Researcher: The target is a BFN domain-containing protein from the Bacteroidota/Chlorobiota group: MKKIRLDIIGLSSSHSQVGHYALVLGESNGNRRLPIIIGGPEAQAIALELENIKTTRPMTHDLIYNIAQHFNLHLQEVIINDLNEGIFYAKLIFEANGEIHEIDSRPSDAVAIGVRFKVPIYTYEDVLAEAGIVIEEESESAYSDEEGGLSLAEIEKSDPMEEEPVSKTAIREKTRDLEKIKQLTKQLEDALAAEDYEKAAKLRDAIKQLKESE

The starting design is a 73-residue minibinder: DKRELVKRFEEAFEKLKELNPDEDDDELEQPIKLGEKALKKIESKDDDFAFSGSFSFLIEFLLDQFEQLLSRQ

A model of the two together, with the target as the first chain:
């Protein structure tokens, strides 16, 4: 599978659950964002390294880095490699004695370790297609829409026409779902503008469920 | 607002320090030491109001920790 380079866009707090945070990753050469819900200690570890703030004593992810350095283990990259039943998977690609070792990890831990080693973070198209959120600029979106995710601009462009309904129960249910998708997409835009990435991730999941159901 | 966030952070930080004047309670001293480092970074950016997203998050995270620790008193 082709690796897609990600940058760390930022972190945001959870408004709905204490101790839960959104790590936001973004395509280096694209317009998709990948928000992942992570725990507080891992969010703190990421933020401290990004801000170059050193603690007096090594924290867990500092200790892991120190162990790897002591034993000449060389992290090559981090890959967010799978999304299965709402759970993101990552792996650390280490080299030791000329051999490659893949170590399973939570994305939160993998990113916290990866920033300490200053290595690239990747994912695969399948992960971005399932969980990525397209960020659209306003009127300058001429070449922004080649990915598999549904563009917010495409949703807005499909109006304003009031369709003449053919009244069947199935058609009315599908019309309600489309209207709900439009409403949730508006809320998603508002959440992104407010940098509420936890809410954005929940709205993305809700939109995806509606698109997959009838 | 970033200025309001910083003000709240500084107030909570000073209150937390008053709970550990002898610097001998490790549960308080670790957050206090992190707060000191964060505050020094704020002071070095006094002529620039823009915080990075990760720094703003860190201040919010530390403020939440401070408030939880203060509420246990």
């Amino acid at each position: 599978m082709k690796k897609i380079r990600l940058d760390i866009i930022g972190l945001s707090s959870s408004h709905s659950q204490v101790g839960h945070y959104a790590l936001v990753l973004g395509e280096s050469n694209g317009n998709r964002r990948l928000p992942i819900i992570i725990g507080g200690p891992e969010a703190q570890a990421i933020a401290l390294e990004l801000e170059n703030i050193k603690t007096t004593r090594p924290m867990t992810h500092d200790l892991i880095y120190n162990i790897a350095q002591h034993f000449n283990l060389h992290l090559q990259e981090v890959i967010i490699n799978d999304l299965n039943e709402g759970i993101f998977y990552a792996k650390l690609i280490f080299e030791a004695n000329g051999e490659i070792h893949e170590i399973d990890s939570r994305p939160s831990d993998a990113v916290a370790i990866g920033v300490r080693f200053k290595v690239p973070i990747y994912t695969y198209e399948d992960v971005l297609a399932e969980a990525g959120i397209v960020i659209e600029e306003e009127s300058e979106s001429a070449y922004s829409d080649e990915e598999g995710g549904l563009s917010l601009a495409e949703i807005e462009k499909s109006d304003p026409m009031e369709e003449e309904p053919v009244s069947k129960t199935a058609i009315r249910e599908k019309t309600r779902d489309l209207e709900k998708i439009k409403q949730l997409t508006k809320q998603l835009e508002d959440a992104l503008a407010a940098e509420d990435y936890e809410k954005a991730a929940k709205l993305r999941d809700a939109i995806k469920q509606l698109k997959e159901s009838e | 607002d970033k200025r309001e966030l910083v003000k709240r952070f500084e107030e909570a930080f000073e209150k937390l320090k008053e709970l550990n004047p002898d610097e001998d309670d490790d549960e308080l001293e670790q957050p206090i030491k992190l707060g000191e480092k964060a505050l020094k970074k704020i002071e070095s950016k006094d002529d620039d109001f823009a915080f990075s997203g990760s720094f703003s998050f860190l201040i919010e995270f530390l403020l939440d920790q401070f408030e939880q620790l203060l509420s246990r008193q």

How does it sit?

Modeller: Every structure and binding effect here is inferred by computation, not observed. The binder's second helix lays L34 and K37 against target L48 and the I53 to T55 loop. Its third helix sets F57, L58 and F61 against target strands and a helix. Binder K41, S52, S54 and the F55 backbone hydrogen-bond to target E51. Each mutant is compared with the parent, the best design so far.

Researcher: True or false: F57->H would boost the binder's affinity.

Modeller: False; predicted affinity drops sharply. F57 rests against target L11, S12, Y21, A43 and A47, whereas the mutant cannot be placed reliably. Histidine is probably too polar for this largely hydrophobic patch.

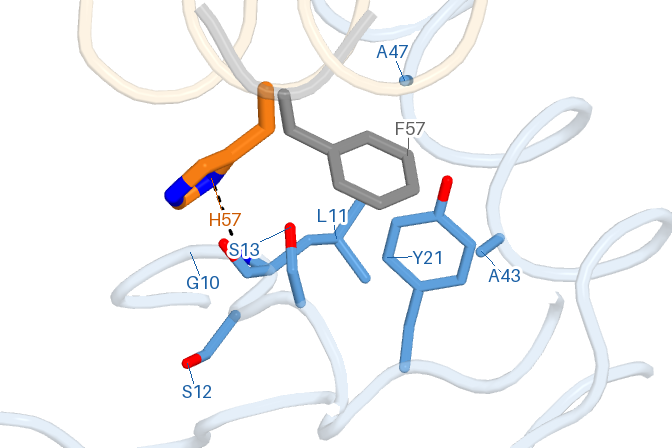
F57->H near target L11, Y21 and A47, with the old side chain gray, the new one orange and target residues blue. Dashes in these pictures mark polar contacts in a single prediction; the description keeps to bonds found in a majority of the models.

Researcher: What does G53->S do to binding?

Modeller: It strengthens predicted binding. Glycine, at the start of the third helix, only grazes target L11. Serine hydrogen-bonds to that residue's backbone, plausibly anchoring the helix to the strand, and binder S54 gains contact with target A47. This becomes the parent.

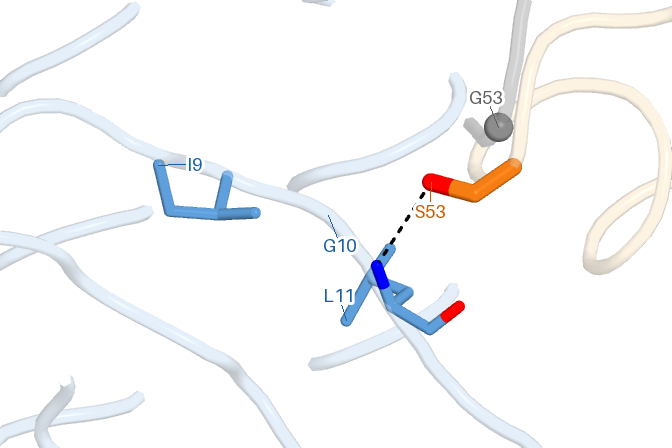
G53->S beside target I9, G10 and L11.

Researcher: I'm curious whether F61->I leaves the target bound more firmly.

Modeller: No, less firmly, by prediction. Isoleucine keeps target Y21 and Q44 but trades G40 for A43. Binder F57 shifts from target A47 toward S12 and S13, and binder S53 loses its hydrogen bond. The ring at 61 may help seat the whole helix.

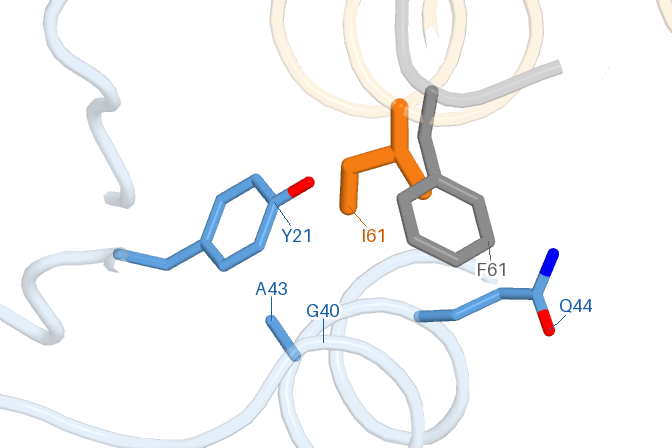
F61->I among target Y21, G40, A43 and Q44.

Researcher: Sort K41->R with L58->M: stronger binder, weaker binder, or no change.

Modeller: A much weaker binder, as modelled. Arginine keeps the salt bridge and hydrogen bond to target E51 but leaves target I53. Methionine holds target L48 while exchanging A47 for I53. Losing A47 may matter, but neither change is isolated.

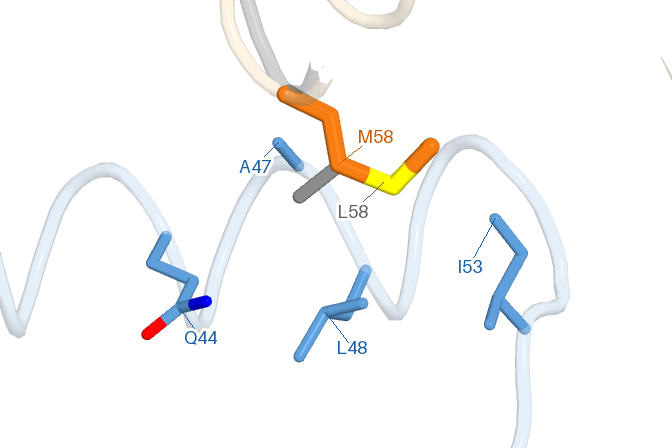
L58->M near target A47, L48 and I53.

Researcher: Is the K33->E mutant a poorer binder than the parent?

Modeller: No, it is predicted to be better. Lysine, on the second helix, just brushes target T56. Glutamate lies against target T55 and T56 and hydrogen-bonds to the latter's backbone and side chain, presumably because a carboxylate accepts bonds that lysine cannot. Binder Q30 and L34 also gain contact with target M59 and L48, respectively. E33 is carried forward.

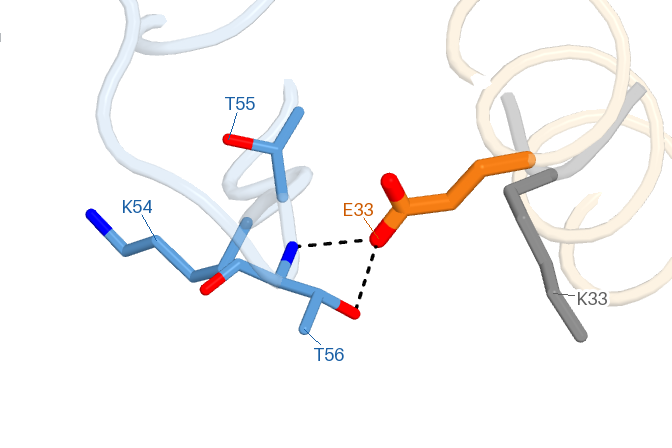
K33->E beside target K54, T55 and T56.

Researcher: True or false: L58->D with E60->L would boost affinity.

Modeller: False; computed affinity falls steeply, and no dependable bound arrangement emerges. In the parent, L58 covers target A47 and L48, and E60 hydrogen-bonds to target S13. Aspartate would put charge on a hydrophobic surface, while leucine's side chain cannot hydrogen-bond. Either could be responsible.

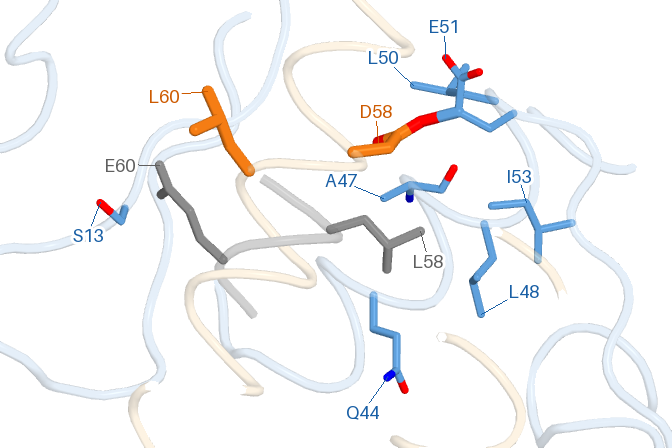
L58->D and E60->L with target S13, A47 and L48.

Researcher: What does L58->M with L62->V do to binding?

Modeller: It greatly weakens predicted binding. Methionine leaves target A47 and L48 for I53, and valine loses leucine's faint touch on target Q44. Branched leucine at 58 may fit the target helix better than flexible methionine, though valine could contribute to the loss.

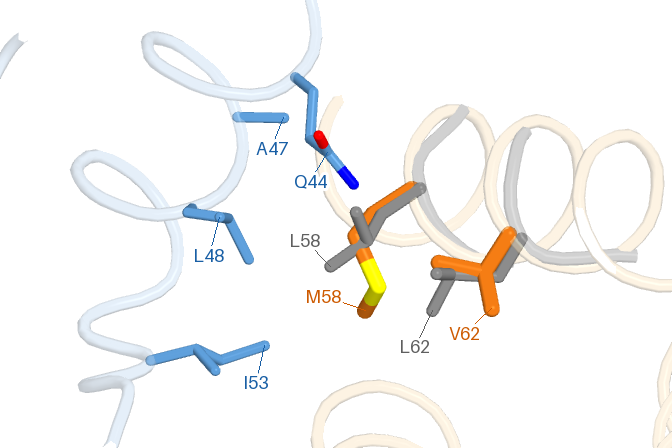
L58->M and L62->V near target Q44, A47, L48 and I53.

Researcher: I'd appreciate your insight on whether F55->I with L58->F holds the target more firmly.

Modeller: No, far less firmly in the prediction. Isoleucine preserves the packing and backbone hydrogen bond with target E51, while F58 swaps target A47 for I53. The binder also loses K41's salt bridge, S53's hydrogen bond and L34's contact with target L48. The bulky ring may wedge the surfaces apart, but the changes cannot be separated.

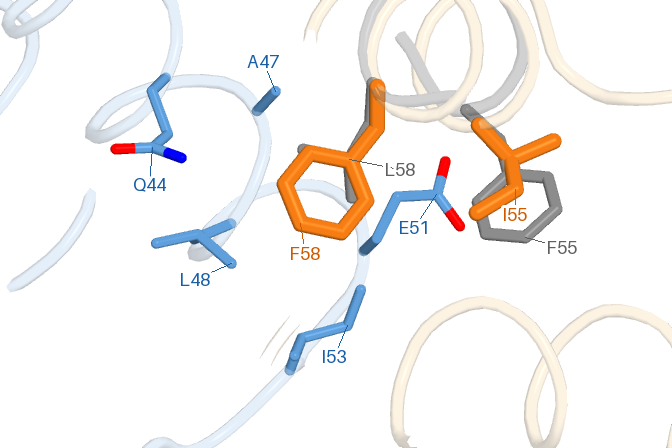
L58->F and F55->I near target A47, L48, E51 and I53.

Researcher: Which bin suits E33->P with F55->W: stronger, weaker, or no change?

Modeller: Far weaker, as computed, with no trustworthy placement. Proline cannot make glutamate's bonds to target T56 and may distort the second helix. Tryptophan might crowd target E51, where F55 sits. Either explanation is tentative.

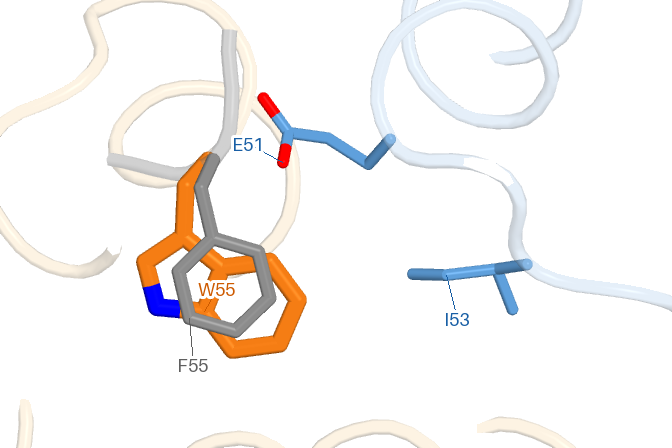
F55->W beside target E51 and I53.

Researcher: Is the mutant with A38->V and F57->V a poorer binder?

Modeller: No, it is expected to bind better. V38 lightly touches target I53, where alanine has no lasting contact. V57 keeps target L11 and Y21, adds S12 and gives up A43 and A47. Binder F61 now reaches target P41, and binder Q65 hydrogen-bonds to target Q44, although binder K37 stops packing against target K54. A smaller hydrophobic residue at 57 may let the helix settle, but neither change earns sole credit. Both join the parent.

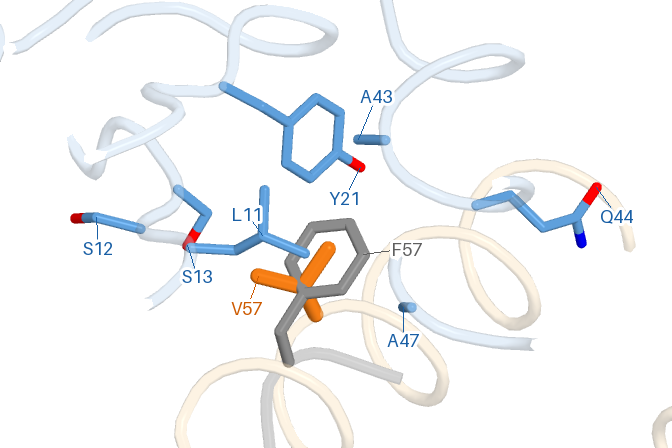
F57->V among target L11, S12, Y21, A43 and A47.

Researcher: True or false: L34->I would raise affinity.

Modeller: False; predicted affinity stays about level. Both isomers contact target L48 and T55, so this spot seems to accept either branching pattern. Binder Q65 loses its hydrogen bond without evident cost. The parent keeps leucine.

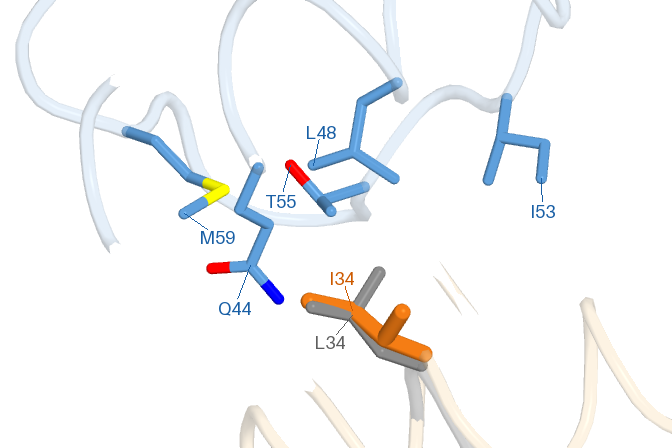
L34->I near target L48 and T55.

Researcher: What does pairing L34->I with K41->L do?

Modeller: Nothing notable; modelled binding holds steady. I34 adds target M59. L41 gives up the salt bridge and hydrogen bond to target E51 and leans on target I53. Binder Q30 bonds to the backbone of target R57, while binder Q65 again loses its bond. Gains may offset losses, and the parent stands.

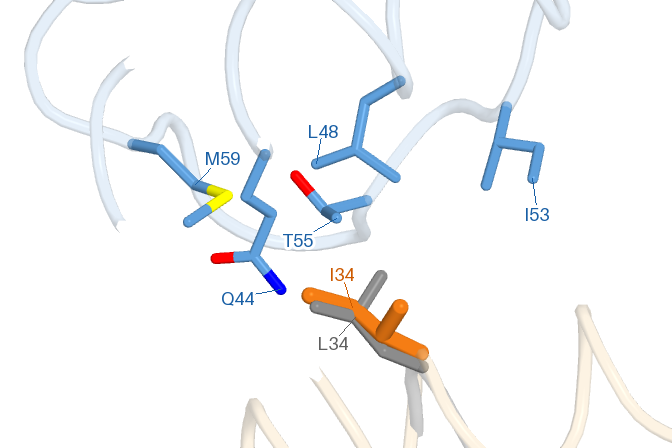
L34->I with target L48, T55 and M59.

Researcher: I'm curious whether E33->D with K41->R gives a firmer hold.

Modeller: No, about as firm, by prediction. The shorter aspartate loses target T55 but keeps the hydrogen bonds to T56. Arginine retains the links to target E51 and adds I53. Binder K37 moves its hydrogen bond from target K54 to T56. Preserving each residue's chemistry apparently suffices, and neither change is kept.

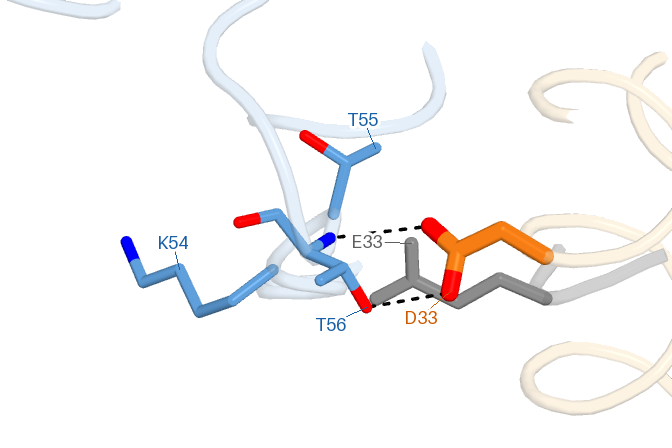
E33->D beside target K54, T55 and T56.

Researcher: Sort S54->A: stronger, weaker, or no change.

Modeller: No appreciable change is predicted, so serine stays. Alanine still nestles against target A47 and L50, although target E51 loses its hydrogen bonds from binder S54 and the F55 backbone. Packing here seems to matter more than the hydroxyl.

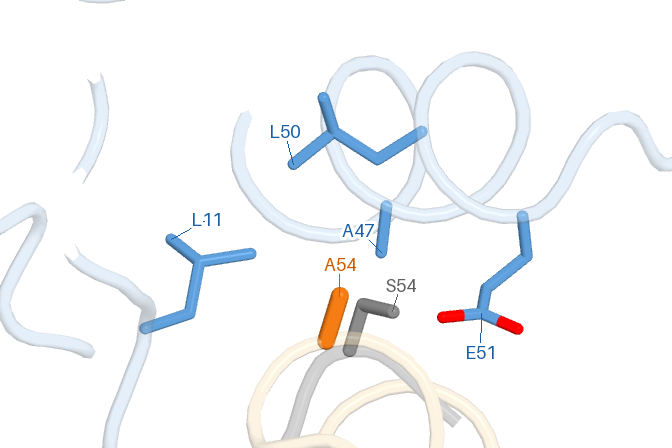
S54->A near target A47, L50 and E51.

Researcher: Is the mutant with Q30->H and S54->G a poorer binder?

Modeller: Yes, far poorer, as modelled. Histidine contacts target M59 as glutamine does. Glycine loses the packing against target A47 and L50 and the bond to E51, merely skimming the surface. It may leave a gap and loosen the helix, though histidine cannot be cleared of blame.

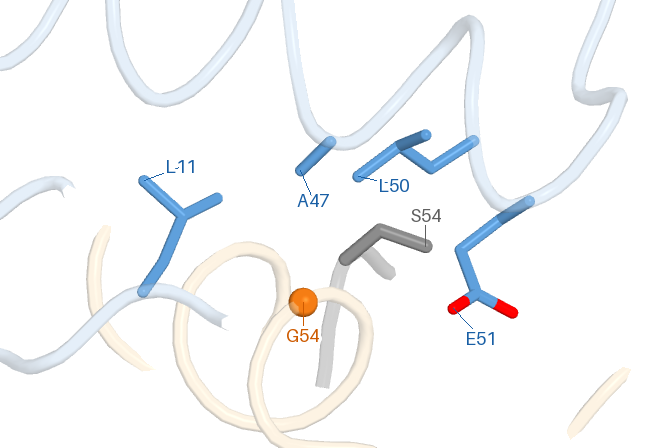
S54->G near target L11, A47, L50 and E51.

Researcher: Which design is best overall?

Modeller: The one carrying G53->S, K33->E, A38->V and F57->V. Its interface is confidently modelled, and it is predicted to bind far better than the start: DKRELVKRFEEAFEKLKELNPDEDDDELEQPIELGEKVLKKIESKDDDFAFSSSFSVLIEFLLDQFEQLLSRQ

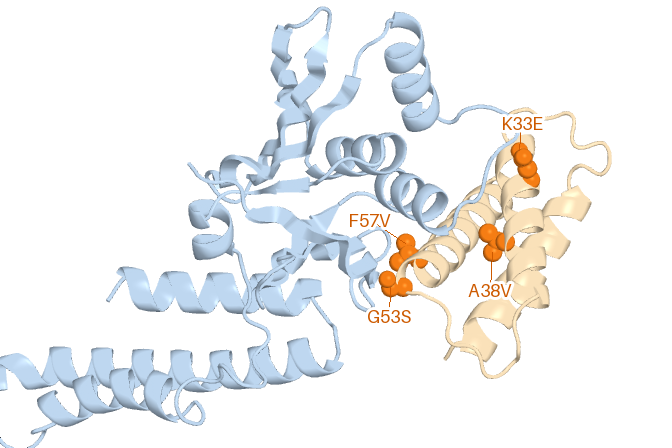
The final complex, with the target pale blue, the binder pale orange and side chains differing from the start as orange spheres.

Researcher: What does this target want from a binder?

Modeller: The predictions favor a hydrophobic face on the third helix: leucine at 58 against target A47 and L48, phenylalanine at 61 by target Y21 and Q44, and valine at 57 by target L11, the last supported only together with valine at 38. Around that face they favor serine at 53 for the target L11 backbone, a carboxylate at 33 for target T56, and serine or alanine at 54. Binder position 34 accepts leucine or isoleucine, and the salt bridge from 41 appears replaceable.

They disfavor histidine at 57 and isoleucine at 61. On the evidence of paired changes alone, they also argue against replacing L58, or introducing proline at 33, glycine at 54 or tryptophan at 55.